Client: The chemical problem here is a mixed surface. On this TetR-family transcriptional regulator from Geomicrobium, the site sets greasy, aromatic side chains among charged ones, mostly on helices, so a binder has to bury oily groups and still answer the charges. The target, possibly one domain of the protein, and a 65-residue starting minibinder are these.
Target sequence: MRNEEKNTRIFEATTRVINELGINQFTLDKVAERAGVSKGGLLYRFPSKERLLKGWSHYVLALFTTLVEEEEEKSNSFATAYLQATLRSLESAEMKTFMTVSGYQAEEQFYEGWKEFYAQTIVKMQEETSPELASIIQLTCDGLWLQDAFQFESSSRAQAKKLVSYLQKLATSDSGSPK
Starting binder sequence: SLLDFDESKVNENFDIDDAWKMGDELVEEAKKVGPSAFREAFEGFQYLLDKAEENYEKREKKKKQ

A model of the two together, with the target as the first chain:
């Protein structure tokens, strides 16, 4: 009970602080203040900015994989679940914030979970569809996250829904026959 | 559960360095299992952080006695 709330408050505050101040102005003091936790309690769990960001990266990944699992309960297609989870994740301040800081982090450990998640996800989609369609789906989802994070006009929610619907049809049609 | 860890290692001496080390081990195990294992690795890590802090708080209370 207590533990669920504390970690969530810290990671939600991390998202807010980075969104409001940018990654370069982000501090543990500001996170503790926004999370409503003591600085000592925060520092014990996350003794450095790098450790907090590593944990936060895994938190964002866990949020996304939860959406994928929820969508898998509704569908027999992993590709469909991934596309629907992506569409739902566009509501997420965490995903937007993660996209805006990605590429600015020098620490390889920040990306480790996501790199492995992508590698496993592509294999599952290749087995369900094809190497080409799996790549198209993954790149499209990355592009949707990127366009939403930077608020490009082409990132409209209606357009994202249409694109996801199209790719779902391709992934579950006979053109995606297993090989 | 797709992942497990030896909860007997989470004793009264378990600290934050132990929590991070075991958290990294959970992520390494998730690499061998599949996409949903990363959620379980994160949930396990959250549990380990909580246990390490509980132990820390108990030690701090003893110092005040």
């Amino acid at each position: 009970m207590r533990n669920e709330e504390k970690n969530t408050r810290i990671f939600e505050a991390t998202t807010r602080v980075i969104n409001e101040l940018g990654i370069n102005q982000f501090t543990l003091d500001k996170v503790a203040e926004r999370a409503g936790v003591s600085k000592g309690g925060l520092l014990y769990r996350f003794p450095s900015k790098e450790r907090l960001l590593k944990g936060w990266s895994h938190y964002v990944l866990a949020l996304f994989t939860t959406l994928v699992e929820e969508e898998e309960e509704k569908s027999n297609s992993f590709a469909t679940a991934y596309l629907q989870a992506t569409l739902r994740s566009l509501e997420s301040a965490e995903m937007k914030t993660f996209m805006t800081v990605s590429g600015y982090q020098a620490e390889e450990q920040f990306y480790e979970g996501w790199k492995e998640f992508y590698a496993q996800t592509i294999v599952k989609m290749q087995e369900e569809t094809s190497p080409e369609l799996a790549s198209i789906i993954q790149l499209t989802c990355d592009g949707l996250w990127l366009q939403d994070a930077f608020q490009f006009e082409s990132s409209s929610r209606a357009q994202a829904k249409k694109l996801v619907s199209y790719l779902q049809k391709l992934a579950t049609s006979d053109s995606g026959s297993p090989k | 559960s797709l992942l497990d860890f030896d909860e007997s290692k989470v004793n009264e001496n378990f600290d934050i360095d132990d929590a991070w080390k075991m958290g990294d081990e959970l992520v390494e195990e998730a690499k061998k299992v599949g996409p949903s294992a990363f959620r379980e690795a994160f949930e396990g890590f959250q549990y380990l952080l909580d246990k390490a802090e509980e132990n820390y708080e108990k030690r701090e209370k003893k110092k005040k006695q």

Consultant: Everything I say about structure or binding comes from computed models of the complex, judged at the interface, and not from any measurement. I call the best design so far the baseline. Each mutant is compared with it and replaces it only if predicted to be better.

Client: Start with Ile16Val/Phe38Tyr/Glu53Asp. How does this mutant compare with the baseline?

Consultant: In the baseline, Ile16 on the binder's first helix lies against target Tyr44 and Arg45, and its backbone hydrogen-bonds to Tyr44. On the second helix, Phe38 sits among target Leu61, Glu116, Phe117 and Gln120, while Glu53 forms salt bridges with target Lys6 and Arg45. The mutant is predicted to underperform, so the baseline stays. Most contacts survive, and Tyr38 even gains a hydrogen bond to Gln120, though binder Lys31 no longer packs against Glu112. With three swaps made together, the blame can't be assigned to any one.

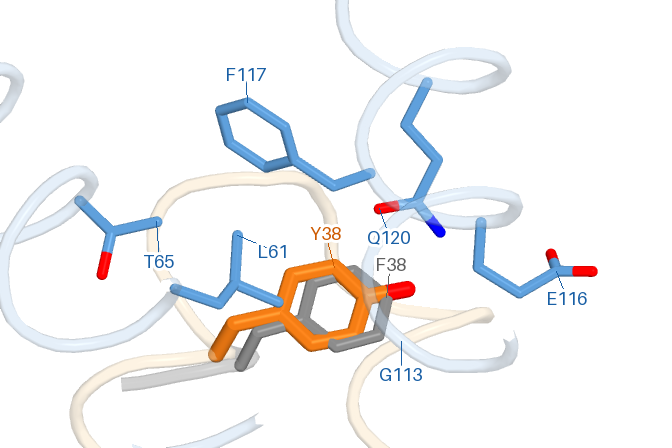
Phe38Tyr, with the old side chain in gray, the new one in orange, and target residues Leu61, Glu116, Phe117 and Gln120 among those in blue. Only one of the repeated predictions is pictured each time, with dashes for its possible hydrogen bonds; the description keeps to bonds found in a majority of the models.

Client: Next, Leu49Ile on the second helix, where Leu49 rests on target Phe46. Is the interaction likely to be reinforced?

Consultant: No, the model expects it to be undermined, and the baseline is kept. Ile49 still meets Phe46 and adds contact with target Arg45, so the contacts don't explain the loss.

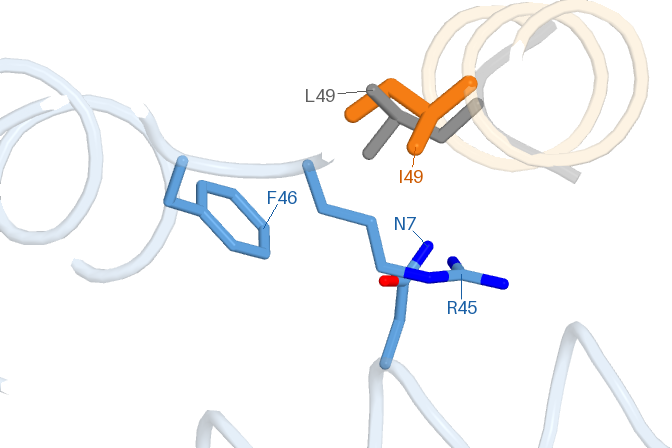
Leu49Ile beside target residues Asn7, Arg45 and Phe46.

Client: Would Arg39Glu compromise the binder's hold? Arg39, also on the second helix, packs against target Thr66 and Glu69 and forms a salt bridge with Glu69.

Consultant: Yes, the hold is predicted to weaken, and the swap is dropped. Glu39 finds a hydrogen bond to Thr66 but now sits near Glu69 with the same negative charge. Trading an attraction for a repulsion is the probable reason.

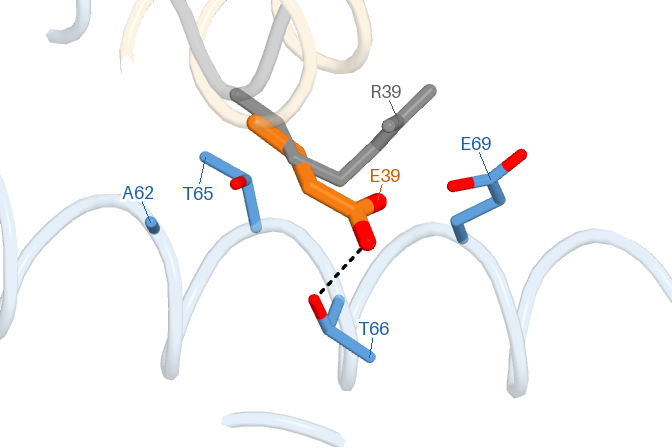
Arg39Glu near target residues Ala62, Thr65, Thr66 and Glu69.

Client: Does Glu28Phe/Lys31Arg/Pro35Ala sacrifice binding strength?

Consultant: First, the old roles. Glu28 on the first helix sits close to target Glu112, like charge facing like. Lys31, on the same helix, forms a salt bridge with Glu112, packs on Glu116, and offers a backbone hydrogen bond to Gln120. Pro35, at the start of the second helix, packs against target Phe117, Gln120 and Lys124. As for strength, yes: the predicted loss is large, and the baseline stands. The model can't place this mutant with confidence, so there are no new contacts to interpret and no way to separate the three swaps.

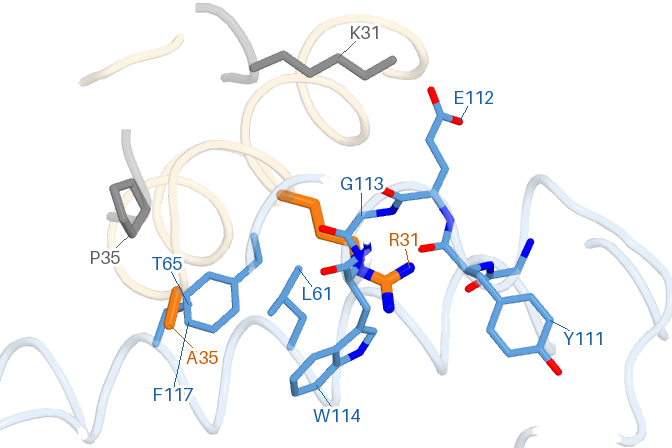
Pro35Ala and Lys31Arg, with the mutant laid onto the earlier design's pose, near target residues Glu112 and Phe117.

Client: What does Glu7Leu do to the favourability of binding? Glu7 is in a loop and has no steady contact with the target.

Consultant: It goes up, by prediction, and this mutant becomes the new baseline. Leu7 doesn't settle on the target either. The one recorded gain is elsewhere, where binder Arg39 now also packs on target Thr65. That is thin evidence, and the contacts don't really account for the improvement.

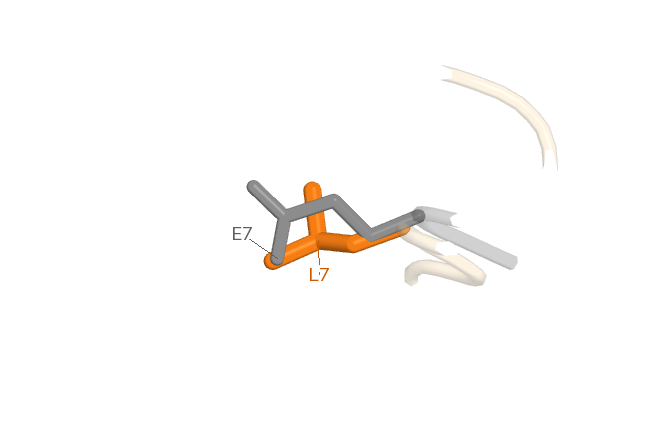
Glu7Leu in its loop, with no target residue close enough to be drawn.

Client: Now Phe42Arg. How does it fare against the new baseline?

Consultant: Phe42 is on the second helix, with its ring packed among target Phe11, His58, Tyr59 and Ala62. The mutant is predicted to underperform badly, and the baseline is unchanged. No trustworthy placement emerges for Arg42. A likely reason is that a charged side chain is costly to bury in a largely greasy, aromatic pocket.

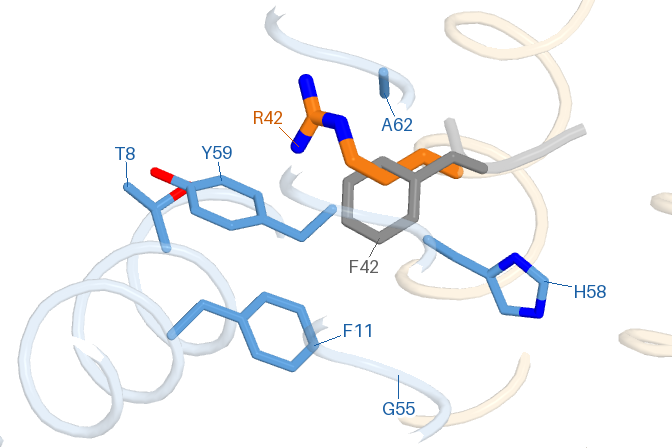
Phe42Arg at the pocket formed by target residues Phe11, His58, Tyr59 and Ala62.

Client: Is the interaction reinforced by Trp20Tyr? Trp20 is on the first helix; its side chain hydrogen-bonds to the backbone of target Arg45 and packs on Phe46, Arg51 and Lys54.

Consultant: No, it is expected to be undermined, and Trp20 stays. Tyr20 keeps the hydrogen bond but packs only on Arg51. Nearby, binder Ile16 loses its packing on Arg45, and Val27 its packing on His58. The smaller ring probably covers too little of this surface.

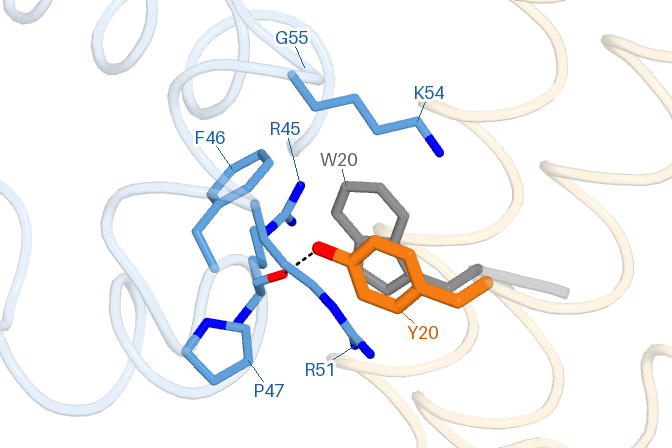
Trp20Tyr near target residues Arg45, Phe46, Arg51 and Lys54.

Client: Back to the Phe42 pocket with an uncharged side chain, Phe42Met. Does that compromise the hold?

Consultant: The baseline ring touches Phe11, His58, Tyr59 and Ala62, and yes, replacing it is predicted to compromise the hold severely. The swap isn't carried forward. Met42 reaches only His58 and Ala62, and binder Phe38 loses its contacts with Phe117 and Gln120. Met is greasy but not aromatic, so the missing ring is a plausible cause.

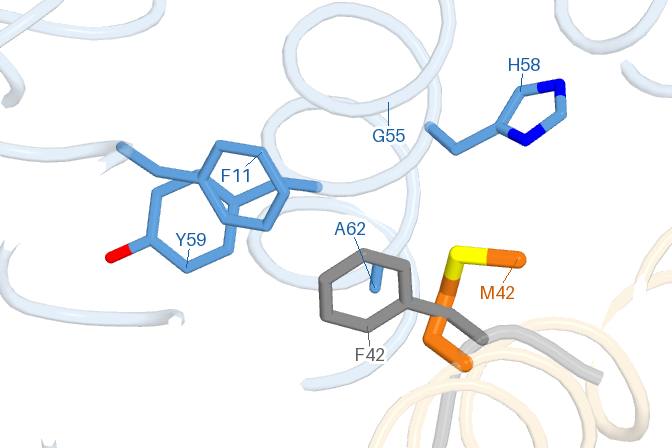
Phe42Met facing target residues Phe11, His58, Tyr59 and Ala62.

Client: Does Phe38Lys sacrifice strength? Phe38 packs on target Leu61, Glu116, Phe117 and Gln120.

Consultant: Yes, and the computed loss is large, so the baseline holds. Lys38 has no confident placement. Glu116 is near enough to suggest a partner for a positive charge, but the swap gives up the greasy ring that meets Leu61 and Phe117, which probably matters more.

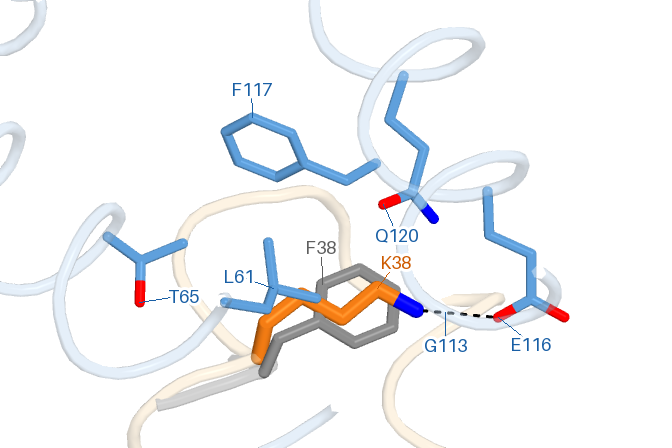
Phe38Lys near target residues Leu61, Glu116, Phe117 and Gln120.

Client: And Phe42Tyr, which keeps a ring against Phe11, His58, Tyr59 and Ala62? How is favourability affected?

Consultant: It goes down in the prediction, plainly but less drastically than with Arg or Met, and Phe42 remains. Tyr42 touches the same four residues. What differs is the added hydroxyl, and a polar group in a mostly greasy pocket may carry a cost.

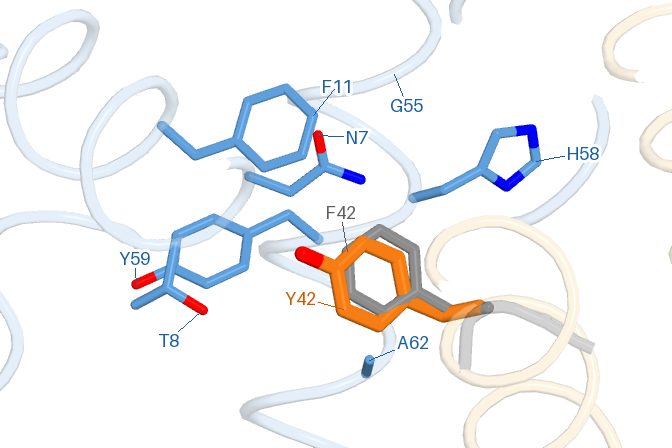
Phe42Tyr among target residues Phe11, His58, Tyr59 and Ala62.

Client: Compare Gln46Asn with the baseline. Gln46 is on the second helix, packed against target Asn7.

Consultant: It is predicted to match, so there is no reason to replace the baseline. Asn46 still packs on Asn7 and adds a hydrogen bond to it. The two side chains are close chemical relatives, which fits so small an effect.

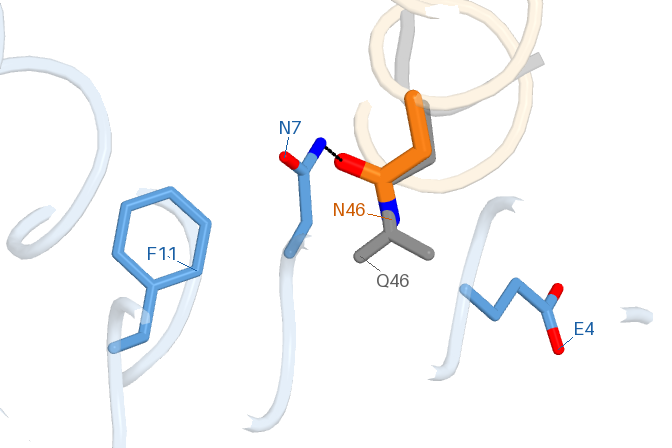
Gln46Asn near target residues Glu4, Asn7 and Phe11.

Client: Would Lys31Asn/Phe42Leu/Asp50Glu reinforce the interaction?

Consultant: Lys31 has its salt bridge with Glu112, and Phe42 has its pocket. Asp50, on the second helix, forms a salt bridge with target Arg45, hydrogen-bonds to the backbone of Glu4, and packs on Asn3. The interaction is predicted to be strongly undermined, and the baseline remains. None of the three new side chains is placed reliably. Asn31 lacks the positive charge and Leu42 lacks the ring, but the modelled loss can't be divided among the swaps.

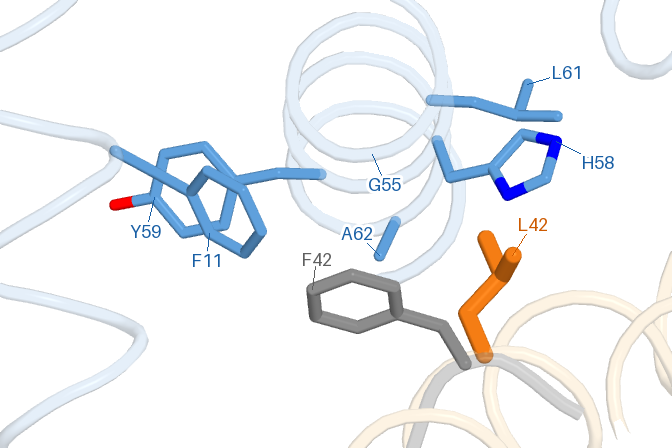
Phe42Leu near target residues Phe11, His58, Tyr59 and Ala62.

Client: Ala52 is a small residue on the second helix whose backbone hydrogen-bonds to target Tyr44. Does Ala52Leu compromise the hold?

Consultant: Yes, heavily, according to the prediction, and Ala52 stays. The model gives no dependable pose to read. Leu is much bulkier than Ala, so crowding at a close approach is a reasonable guess.

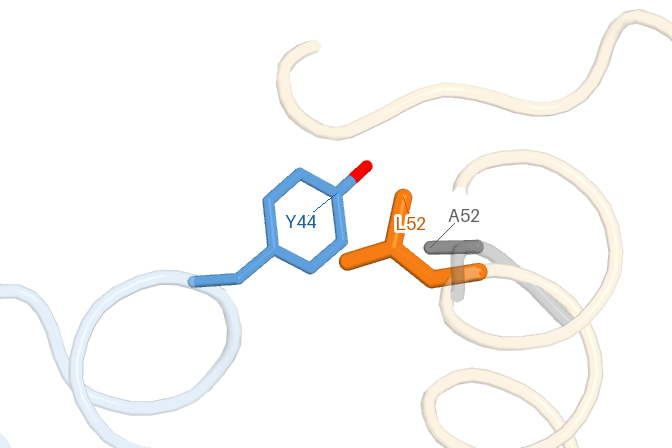
Ala52Leu, with the mutant laid onto the earlier design's pose, beside target residue Tyr44.

Client: Ser36, near the start of the second helix, packs on target Glu69. Does Ser36Thr sacrifice strength?

Consultant: No, predicted strength is preserved, and with no gain the baseline stays. Thr36 packs on Val68 as well as Glu69. Around it, binder Pro35 gains Phe78 but loses Thr121, and Arg39 loses Thr65. Those small exchanges may roughly cancel.

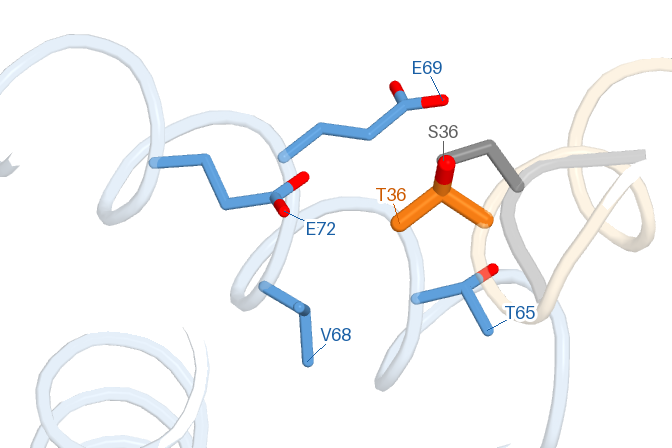
Ser36Thr near target residues Thr65, Val68, Glu69 and Glu72.

Client: Ile16 packs on Tyr44 and Arg45. How does Ile16Leu affect favourability?

Consultant: It goes down sharply in the prediction, and Ile16 is retained. Yet Leu16 keeps both packing contacts, adds Pro47, and shows a backbone hydrogen bond to Tyr44. On contacts alone it looks no poorer, so they don't explain the result.

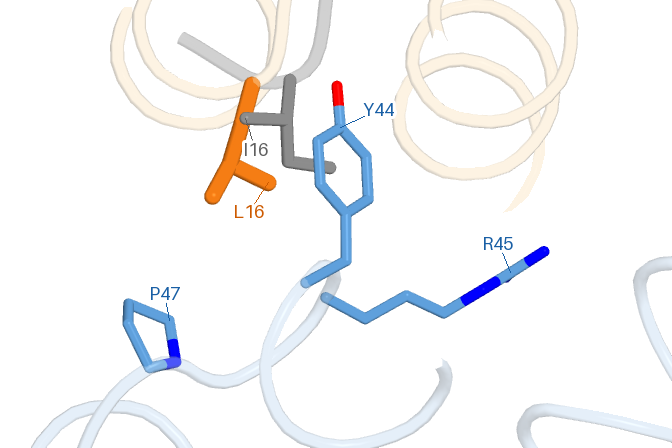
Ile16Leu against target residues Tyr44, Arg45 and Pro47.

Client: How does Pro35Gly compare? Pro35 now packs on Phe117, Gln120, Thr121 and Lys124.

Consultant: It is expected to underperform, and the baseline keeps its proline. Gly35 makes only slight contact with Thr65 and Gln120, and Arg39 loses its packing on Thr65. Glycine has no side chain to fill the space, which probably explains much of the loss.

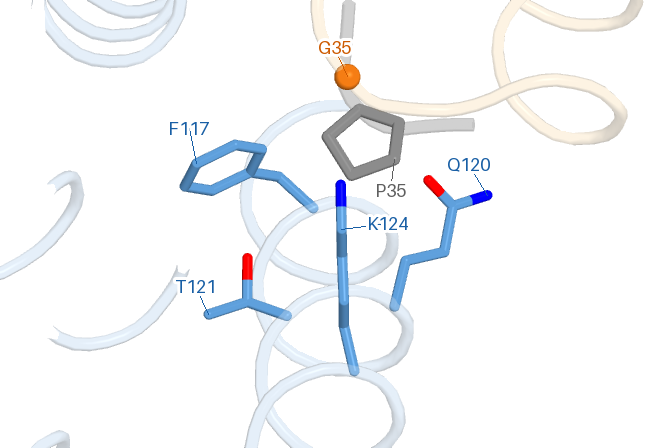
Pro35Gly near target residues Phe117, Gln120, Thr121 and Lys124.

Client: Val27 is on the first helix, against target His58. Is the interaction reinforced by Val27Tyr?

Consultant: Yes, the model predicts reinforcement, and this mutant becomes the baseline. Tyr27 still packs on His58, while Arg39 loses Thr65 and Asp50 loses Asn3. The contact list doesn't grow, but a larger aromatic side chain may suit His58 better than Val does.

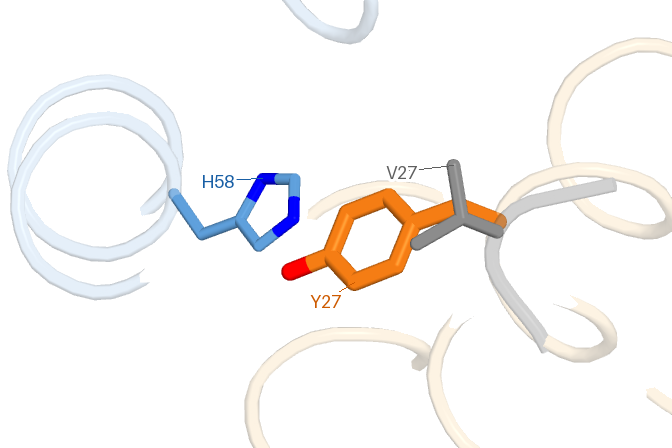
Val27Tyr facing target residue His58.

Client: Now Val33Lys/Gln46Met/Leu49Ile. Val33, on the first helix, has no steady target contact, Gln46 packs on Asn7, and Leu49 on Phe46. Is the hold compromised?

Consultant: Unlikely; it is predicted to tighten, and this mutant is the new baseline. Lys33 grazes Gln120, Met46 packs on Asn7 and Phe11, and Ile49 meets Arg45 and Phe46. Binder Phe45 also gains His58, and Asp50 a hydrogen bond to Asn7. Extra greasy contact with Phe11 may help, but the three swaps arrive together and can't be ranked.

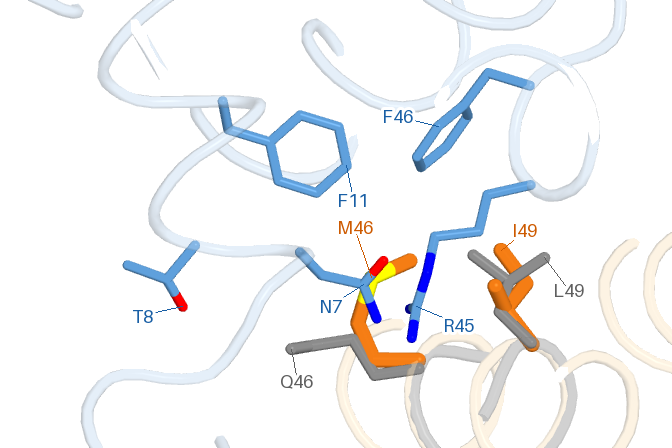
Leu49Ile and Gln46Met near target residues Asn7, Phe11, Arg45 and Phe46.

Client: So which design finishes best?

Consultant: That last mutant. It carries Glu7Leu, Val27Tyr, Val33Lys, Gln46Met and Leu49Ile, and is predicted to be far better than the starting binder. Whether it binds in reality is unknown.
Final binder sequence: SLLDFDLSKVNENFDIDDAWKMGDELYEEAKKKGPSAFREAFEGFMYLIDKAEENYEKREKKKKQ

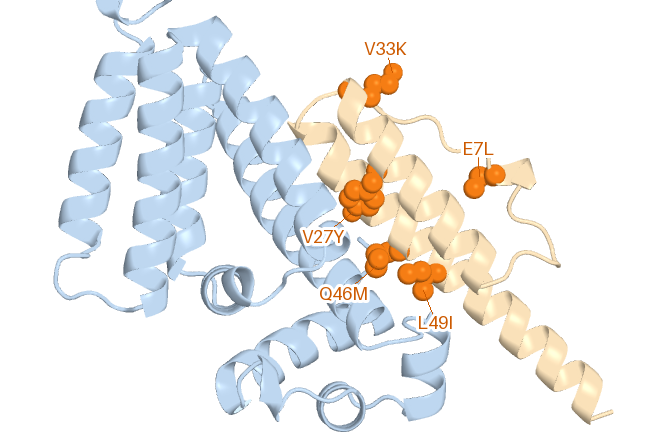
The whole final complex, with the target in pale blue, the binder in pale orange, and the side chains that differ from the start as orange spheres.

Client: What does this target want from a binder?

Consultant: The predictions favor an aromatic, uncharged core. Position 42 wants Phe: Arg and Met are far worse, Tyr is worse, and Leu appears only in a failed group. Position 38 also favors Phe, with Lys far worse and Tyr seen only in a losing trio. Trp at 20 beats Tyr, and Tyr at 27 beats Val against His58.

Around that core, charge should be matched. Arg39 suits Glu69, and reversing its sign hurts. Lys31 opposite Glu112, and Asp50 and Glu53 near Arg45, look sensible to keep, but their replacements were only tried in groups.

Shape matters too. The predictions favor Ala over bulky Leu at 52, Pro over Gly at 35, and Ile over Leu at 16, the last for reasons the contacts don't show. Positions 36 and 46 tolerate close relatives, and Met46 belongs to a winning trio. Ile49 stays unresolved, since it loses alone yet appears in that same trio. Leu7 helps without touching the target.

What to avoid, then, is charge in the pockets of Phe38 and Phe42, a negative charge facing Glu69, extra bulk at 52, and lost side-chain cover at 20 and 35.